# Side-chain preferences of an antibody Fv against a polycystin-1 PKD domain

The target was a PKD domain of human polycystin-1, and the binder was an antibody Fv.

Target sequence: GWLMVAASPNPAAVNTSVTLSAELAGGSGVVYTWSLEEGLSWETSEPFTTHSFPTPGLHLVTMTAGNPLGSANATVEVDVQVPVSGL

Starting design: VH: QVQLVQSGAEVKKPGSSVKVSCKASGYTDTYEVISWVRQAPGQGLEYLGYIDIEDGNKNYNDKFKGRVTITADKSTSTAYMELSSLRSEDTAVYYCARIAGDGENGGIDVWGQGTMVTVSS VL: DVVMTQSPLSLPVTLGQPASISCRSSQSLVYSNGTILLYWFQQRPGQSPRRLIYKGSNRDSGVPDRFSGSGSGTDFTLKISRVEAEDVGVYYCMQSVTSPFTFGQGTKLEIK

Backbone model:
Amino acid sequence: GWLMVAASPNPAAVNTSVTLSAELAGGSGVVYTWSLEEGLSWETSEPFTTHSFPTPGLHLVTMTAGNPLGSANATVEVDVQVPVSGL
Amino acid sequence: QVQLVQSGAEVKKPGSSVKVSCKASGYTDTYEVISWVRQAPGQGLEYLGYIDIEDGNKNYNDKFKGRVTITADKSTSTAYMELSSLRSEDTAVYYCARIAGDGENGGIDVWGQGTMVTVSS
Amino acid sequence: DVVMTQSPLSLPVTLGQPASISCRSSQSLVYSNGTILLYWFQQRPGQSPRRLIYKGSNRDSGVPDRFSGSGSGTDFTLKISRVEAEDVGVYYCMQSVTSPFTFGQGTKLEIK
């Protein structure tokens, strides 16, 4: 099977909510673990979560999908930017 | 610079609960991820969990799951840690500590002054 | 949980001499992009811990250059090139590659 993680919006503005979504070919009773480079991680029972990024730049998010029979992970790079402003 | 200011020392009886507050101030960034770490007298450091004040995402050390509750009040930039069913081995200094974003070099970077919790009969 | 093992646990050092503290982890602390998620903290007597080294080898702002971190994978070292009286305290390594964050047992540095 296949495993993917997506981020929307991407690119994203600083300090706005980004939805992180997992897609799997199959699996039951799945626990999703979302990990960031700064060492944060949290779990959801749903194949999605949200996060707001305060710093511009490229942010690597790792999603691990697991159940008692195994686990797999995928990554997505979230491009976080400061919106253009001024006249 | 971010500063973390914790509530004052507490003396508790076994079986009761304690709730420690941690107010973040002095930083204009909306990124506020607060972790909790304790240190028994003369002992090392032990991680309890964290909360992201902005989005409510949280994680607990499984050792304390069921006894520890970490919450936040976004409007006051304050995190709380409540430990229930207290035992004498829970006597420790409880620190709040910020988990820095990757643009700020990651990991735990700023610590509060600590809150002594003494559990005695 | 990732087990962090420090050695030595007690480190008496003559003033002006070098000091070295080892930290070993039960699994790799290298994140998928090559970032080392290993940190060093100093706790002076009666104080909160203070971060010294982030991401394996980077000195935090205000940390003297006599402090250096090195290592990769599972073996890490904090070195102090010439120990000063103000360096007395307990030193901890910490990993943030996976939850829960875990610390080494601490190394108590004393001037003999």

The site lay on target strand segments S35–L36, G39–W42, T49–H51 and L58–T62, together with loop residues N15, E37, E38, S52, P54 and T55. Residues are numbered sequentially along each chain, not by an antibody scheme. All structures and binding outcomes were computed, not measured. Each mutant was built on and compared with the best design up to that point, called the reference.

## CDR-H1 and the light-chain contacts

The first mutant was heavy-chain Y31→D/N59→S. The tyrosine, in CDR-H1, had rested against target P54, while the asparagine, in CDR-H2, had only grazed target S41. The pair was predicted to be a large loss for binding and was discarded. The mutant could not be placed reliably on the target, so its contacts offered no explanation, and neither mutation could be singled out.

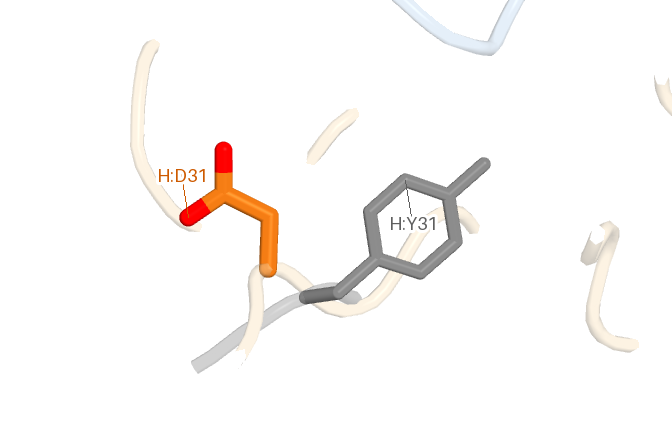
Heavy-chain Y31→D, with the old binder laid onto the new pose, the old side chain gray and the new one orange; target residues, blue in other close-ups, are too distant to be drawn. Only one of the repeated predictions is pictured each time, with dashes for its possible hydrogen bonds; only those that persist from model to model count as bonds in the text.

Heavy-chain A100→S/light-chain F101→Y altered both CDR3 loops. The alanine had lain at the fringe of target E38, and the phenylalanine had covered target G39. This variant was predicted to bind about as tightly as the reference and was not kept. The serine found no stable partner and the tyrosine only skimmed target E38, G39 and L40, but heavy-chain D102 settled against target L36, P54 and H59, possibly offsetting the looser ring contact.

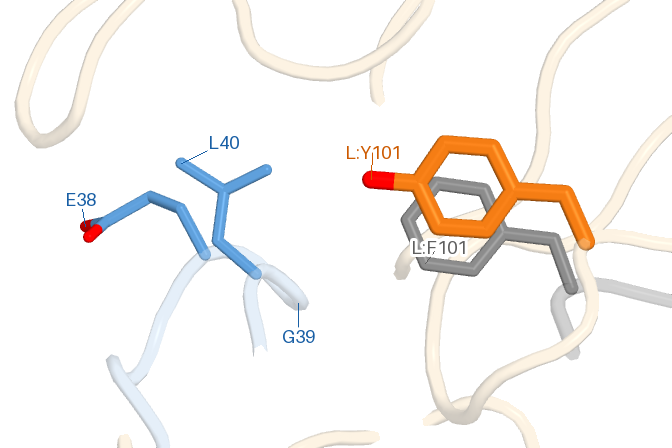
Light-chain F101→Y beside target E38, G39 and L40.

Heavy-chain Y31→S, made alone, replaced the ring on target P54 with a small polar group. In the model it seemed binding-neutral, and the reference stood. The serine still met target P54, while heavy-chain D29 gained a backbone hydrogen bond to target N15 and heavy-chain D102 bonded to target E38 and T55. An aromatic ring therefore appeared dispensable here.

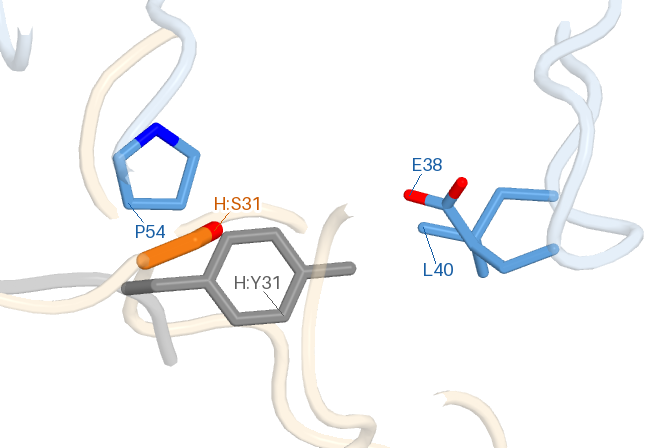
Heavy-chain Y31→S with target E38, L40 and P54.

Heavy-chain Y31→M exchanged the same ring for a flexible, nonpolar side chain. The computed result was a slight loss for binding, so the tyrosine stayed. Methionine lay against target H51 and P54, and heavy-chain D29, E54 and D102 gained contacts with target N15, S52 and E38, respectively. These additions did not explain the small decline.

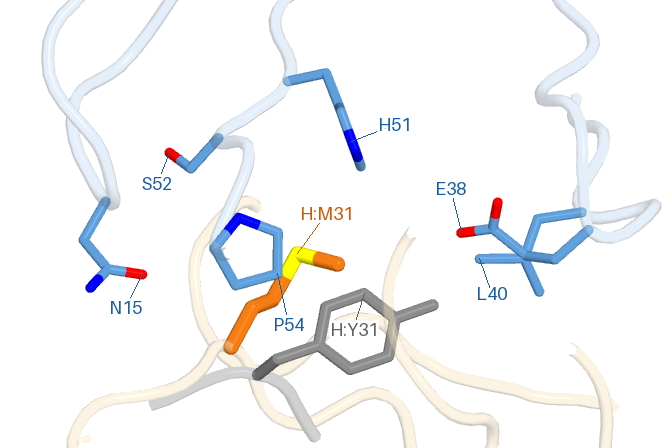
Heavy-chain Y31→M among target residues including N15, H51, S52 and P54.

Light-chain N33→S shortened a CDR-L1 residue that had hydrogen-bonded to target E37. The variant was predicted to bind more tightly and became the reference. Serine preserved the hydrogen bond and also fitted against the glutamate. Its shorter side chain may have let the loop approach more closely while still offering the carboxylate a donor.

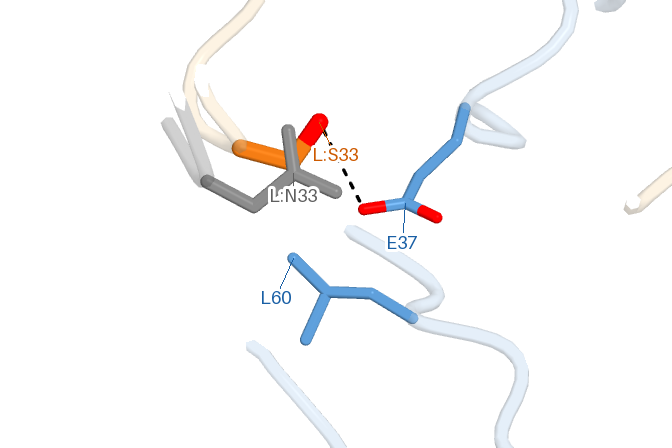
Light-chain N33→S near target E37 and L60.

## The CDR-H2 and CDR-H3 surfaces

Heavy-chain N57→Y/G101→L enlarged two residues. The CDR-H2 asparagine had leaned on target W42 and hydrogen-bonded to the backbone of target T50, whereas the CDR-H3 glycine had made only marginal contact with target E38 and P54. As modelled, the pair seemed to hurt binding severely, and it was dropped. No dependable bound arrangement emerged. A tyrosine may have been too bulky for the asparagine's niche, although this mutant alone could not separate the two changes.

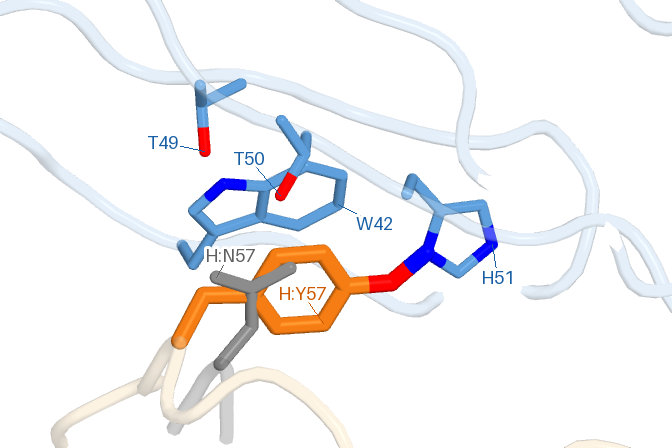
Heavy-chain N57→Y with target W42, T49, T50 and H51.

In heavy-chain E32→Q/D52→E, the original glutamate had lacked a consistent target partner, and the aspartate had just reached target H51. The predicted effect on binding was negligible, and neither mutation was retained. The glutamine remained unengaged. The longer heavy-chain E52 hydrogen-bonded to target H51, while heavy-chain D55 lost its own bond to that histidine. Amid other contact shifts, one carboxylate had apparently stood in for another.

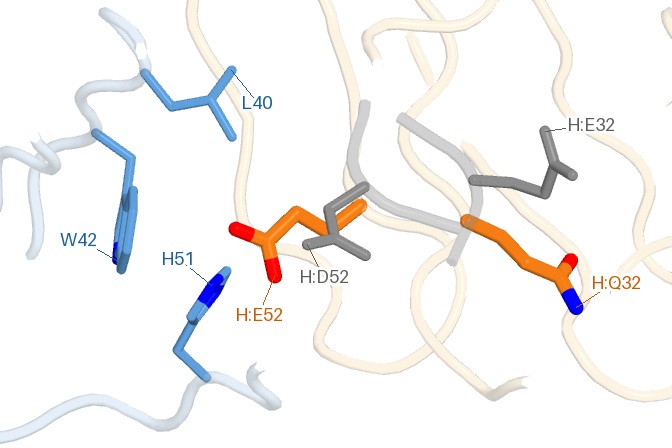
Heavy-chain E32→Q/D52→E with target L40, W42 and H51.

Heavy-chain G101→L/G103→K added side chains to CDR-H3. The first glycine had brushed target E38 and P54, and the second had bonded to target E38 through its backbone. This variant was computed to bind more tightly than the reference and replaced it. Leucine nestled against target E38, L40 and P54, lysine hydrogen-bonded to the backbone of target L58, and light-chain Y31 gained a bond to target T62. Either new side chain could have helped by covering surface that glycine left open. The leucine's acceptance here also pointed to heavy-chain N57→Y as the likelier cause of the earlier loss.

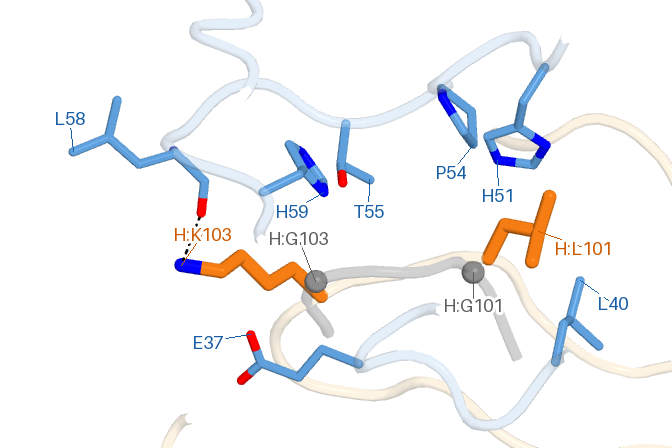
Heavy-chain G101→L/G103→K among target residues including L40, P54, L58 and H59.

Heavy-chain Y31→S/K103→I followed. In the current reference, the tyrosine had contacted target N15 and S52 and bonded to the N15 backbone, and the lysine had bonded to the backbone of target L58. The pair appeared neutral for predicted binding and was not adopted. Serine touched target N15 and P54 only lightly, while isoleucine lay along target G57, L58 and H59. Nonpolar contact thus seemed able to substitute for the lysine's charge and hydrogen bond.

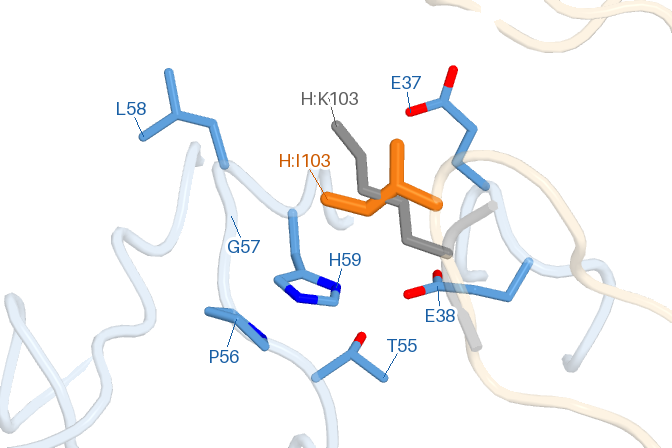
Heavy-chain K103→I beside target E37, E38 and T55–H59.

Heavy-chain L101→G/light-chain S33→N reversed two accepted mutations, removing the leucine from target E38, L40 and P54 and the serine from target E37. In the prediction this made little difference to binding, and the reference was unchanged. Glycine made only faint contact, but asparagine kept the bond to target E37 and reached target L60. Heavy-chain K103 now formed a salt bridge with target E37 and lay against target E38. Because this mutant differed from the starting design only by that lysine, the lysine appeared able to supply much of the improvement so far.

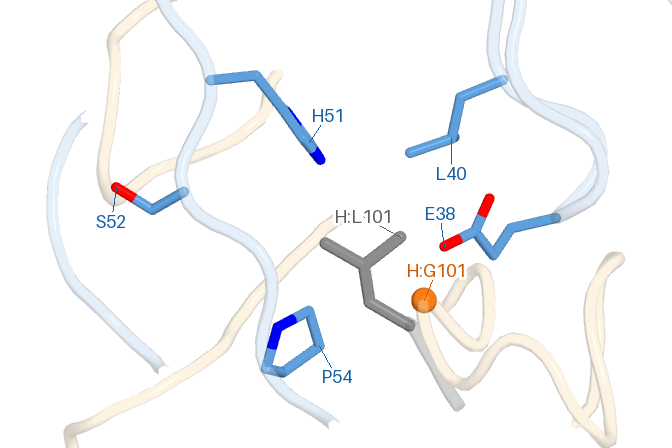
Heavy-chain L101→G with target E38, L40, H51, S52 and P54.

## Around target H51

Heavy-chain D55→Q/D102→N neutralized two aspartates, the first hydrogen-bonded to target H51 and the second loosely adjoining target E38 and T55. The variant was predicted to bind less tightly than the reference and was set aside. Glutamine still bonded to target H51 and added a bond to the target S52 backbone, while asparagine stayed peripheral. However, heavy-chain N57, heavy-chain L101 and light-chain F101 lost their packing against target W42, E38 and G39, respectively. The local gain may have come at the expense of the wider fit.

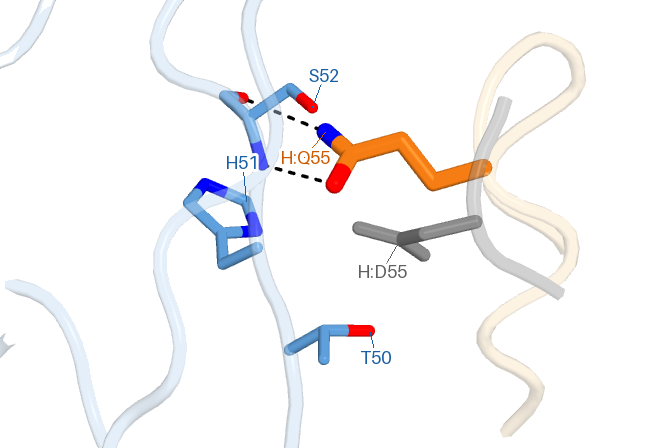
Heavy-chain D55→Q beside target T50, H51 and S52.

Heavy-chain D55→N/N59→L changed the same partner of target H51, along with the asparagine at the edge of target S41. It seemed to weaken modelled binding and was also rejected. The new asparagine bonded to the target T50 backbone instead of the histidine, and the leucine met target W42 and E43. Heavy-chain I99 and L101 both came off target L40, suggesting a shift away from that hydrophobic residue. Both mutants lacking heavy-chain D55 were consistent with a preference for a carboxylate near target H51, though neither isolated it.

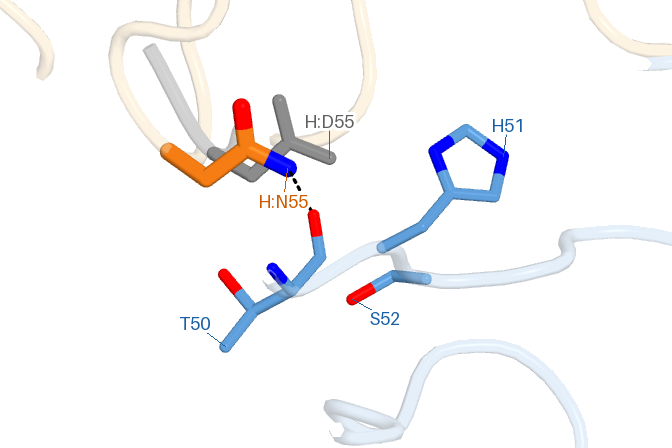
Heavy-chain D55→N beside target T50, H51 and S52.

## The CDR1 loops

Heavy-chain Y31→N/light-chain S32→P replaced the tyrosine on target N15 and S52 and a serine lying loosely near target L60 and T62. The pair was a predicted gain for binding and became the reference. Asparagine hydrogen-bonded to the target S52 backbone, proline stayed as peripheral as the serine, and heavy-chain K103 lost its bond to target L58. The new hydrogen bond or a stiffening of CDR-L1 by proline could have been responsible, but the two were not tested apart.

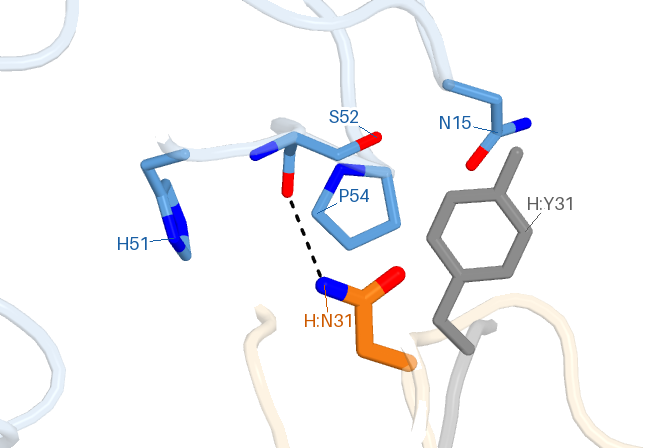
Heavy-chain Y31→N with target N15, H51, S52 and P54.

Light-chain T35→S removed a methyl group from a residue that had both pressed against and hydrogen-bonded to target E37. This variant was expected to bind about as tightly as the reference, and threonine was retained. Serine preserved both interactions while other contacts came and went, suggesting that the hydroxyl mattered more than the methyl.

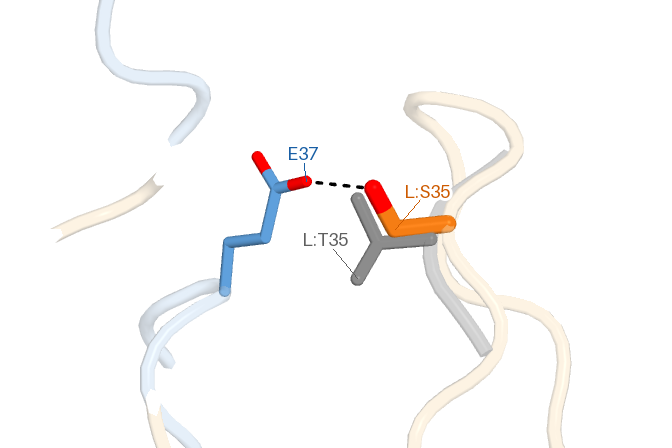
Light-chain T35→S beside target E37.

## The interface as a whole

The best design carried heavy-chain Y31→N/G101→L/G103→K and light-chain S32→P/N33→S. Its predicted binding was far better than that of the starting design, although the modelled interface was only moderately confident.

Final design: VH: QVQLVQSGAEVKKPGSSVKVSCKASGYTDTNEVISWVRQAPGQGLEYLGYIDIEDGNKNYNDKFKGRVTITADKSTSTAYMELSSLRSEDTAVYYCARIALDKENGGIDVWGQGTMVTVSS VL: DVVMTQSPLSLPVTLGQPASISCRSSQSLVYPSGTILLYWFQQRPGQSPRRLIYKGSNRDSGVPDRFSGSGSGTDFTLKISRVEAEDVGVYYCMQSVTSPFTFGQGTKLEIK

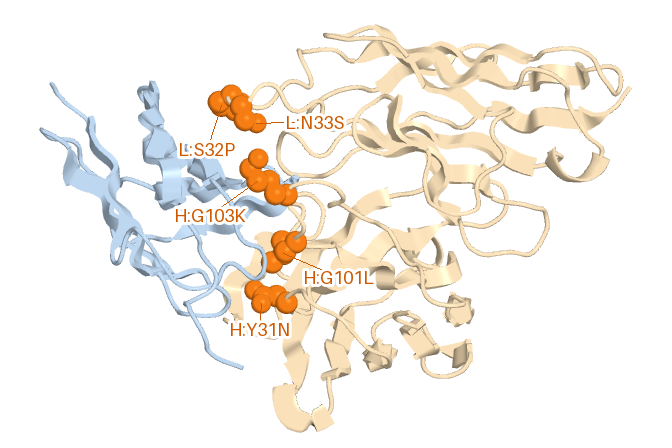
The final complex, with the target pale blue, the binder pale orange and side chains that differ from the start shown as orange spheres.

The predictions favored a nonpolar center bordered by hydrogen bonds. Heavy-chain V33, Y50, I99 and L101 surrounded target L40, light-chain S96 and F101 covered target G39, and light-chain Y31 spanned target S35–E37, L60 and T62. Most of these binder positions were never varied, so their importance was inferred from contacts alone. The clearest CDR-H3 preference was for a substantial side chain at heavy-chain 103, near target L58 and H59, where lysine or isoleucine served. With the lysine present, heavy-chain L101 appeared optional.

At the border, the predictions favored small hydrogen-bond donors at light-chain 33 and 35 for target E37, an acidic CDR-H2 residue for target H51, and asparagine at heavy-chain 57 against target W42 and T50. Heavy-chain 31 accepted tyrosine or serine and did best as asparagine paired with light-chain P32, while methionine was slightly unfavorable. On the evidence of double mutants only, the changes to avoid were aspartate at heavy-chain 31, a bulky ring at heavy-chain 57, neutralization of heavy-chain D55 and replacement of heavy-chain N59.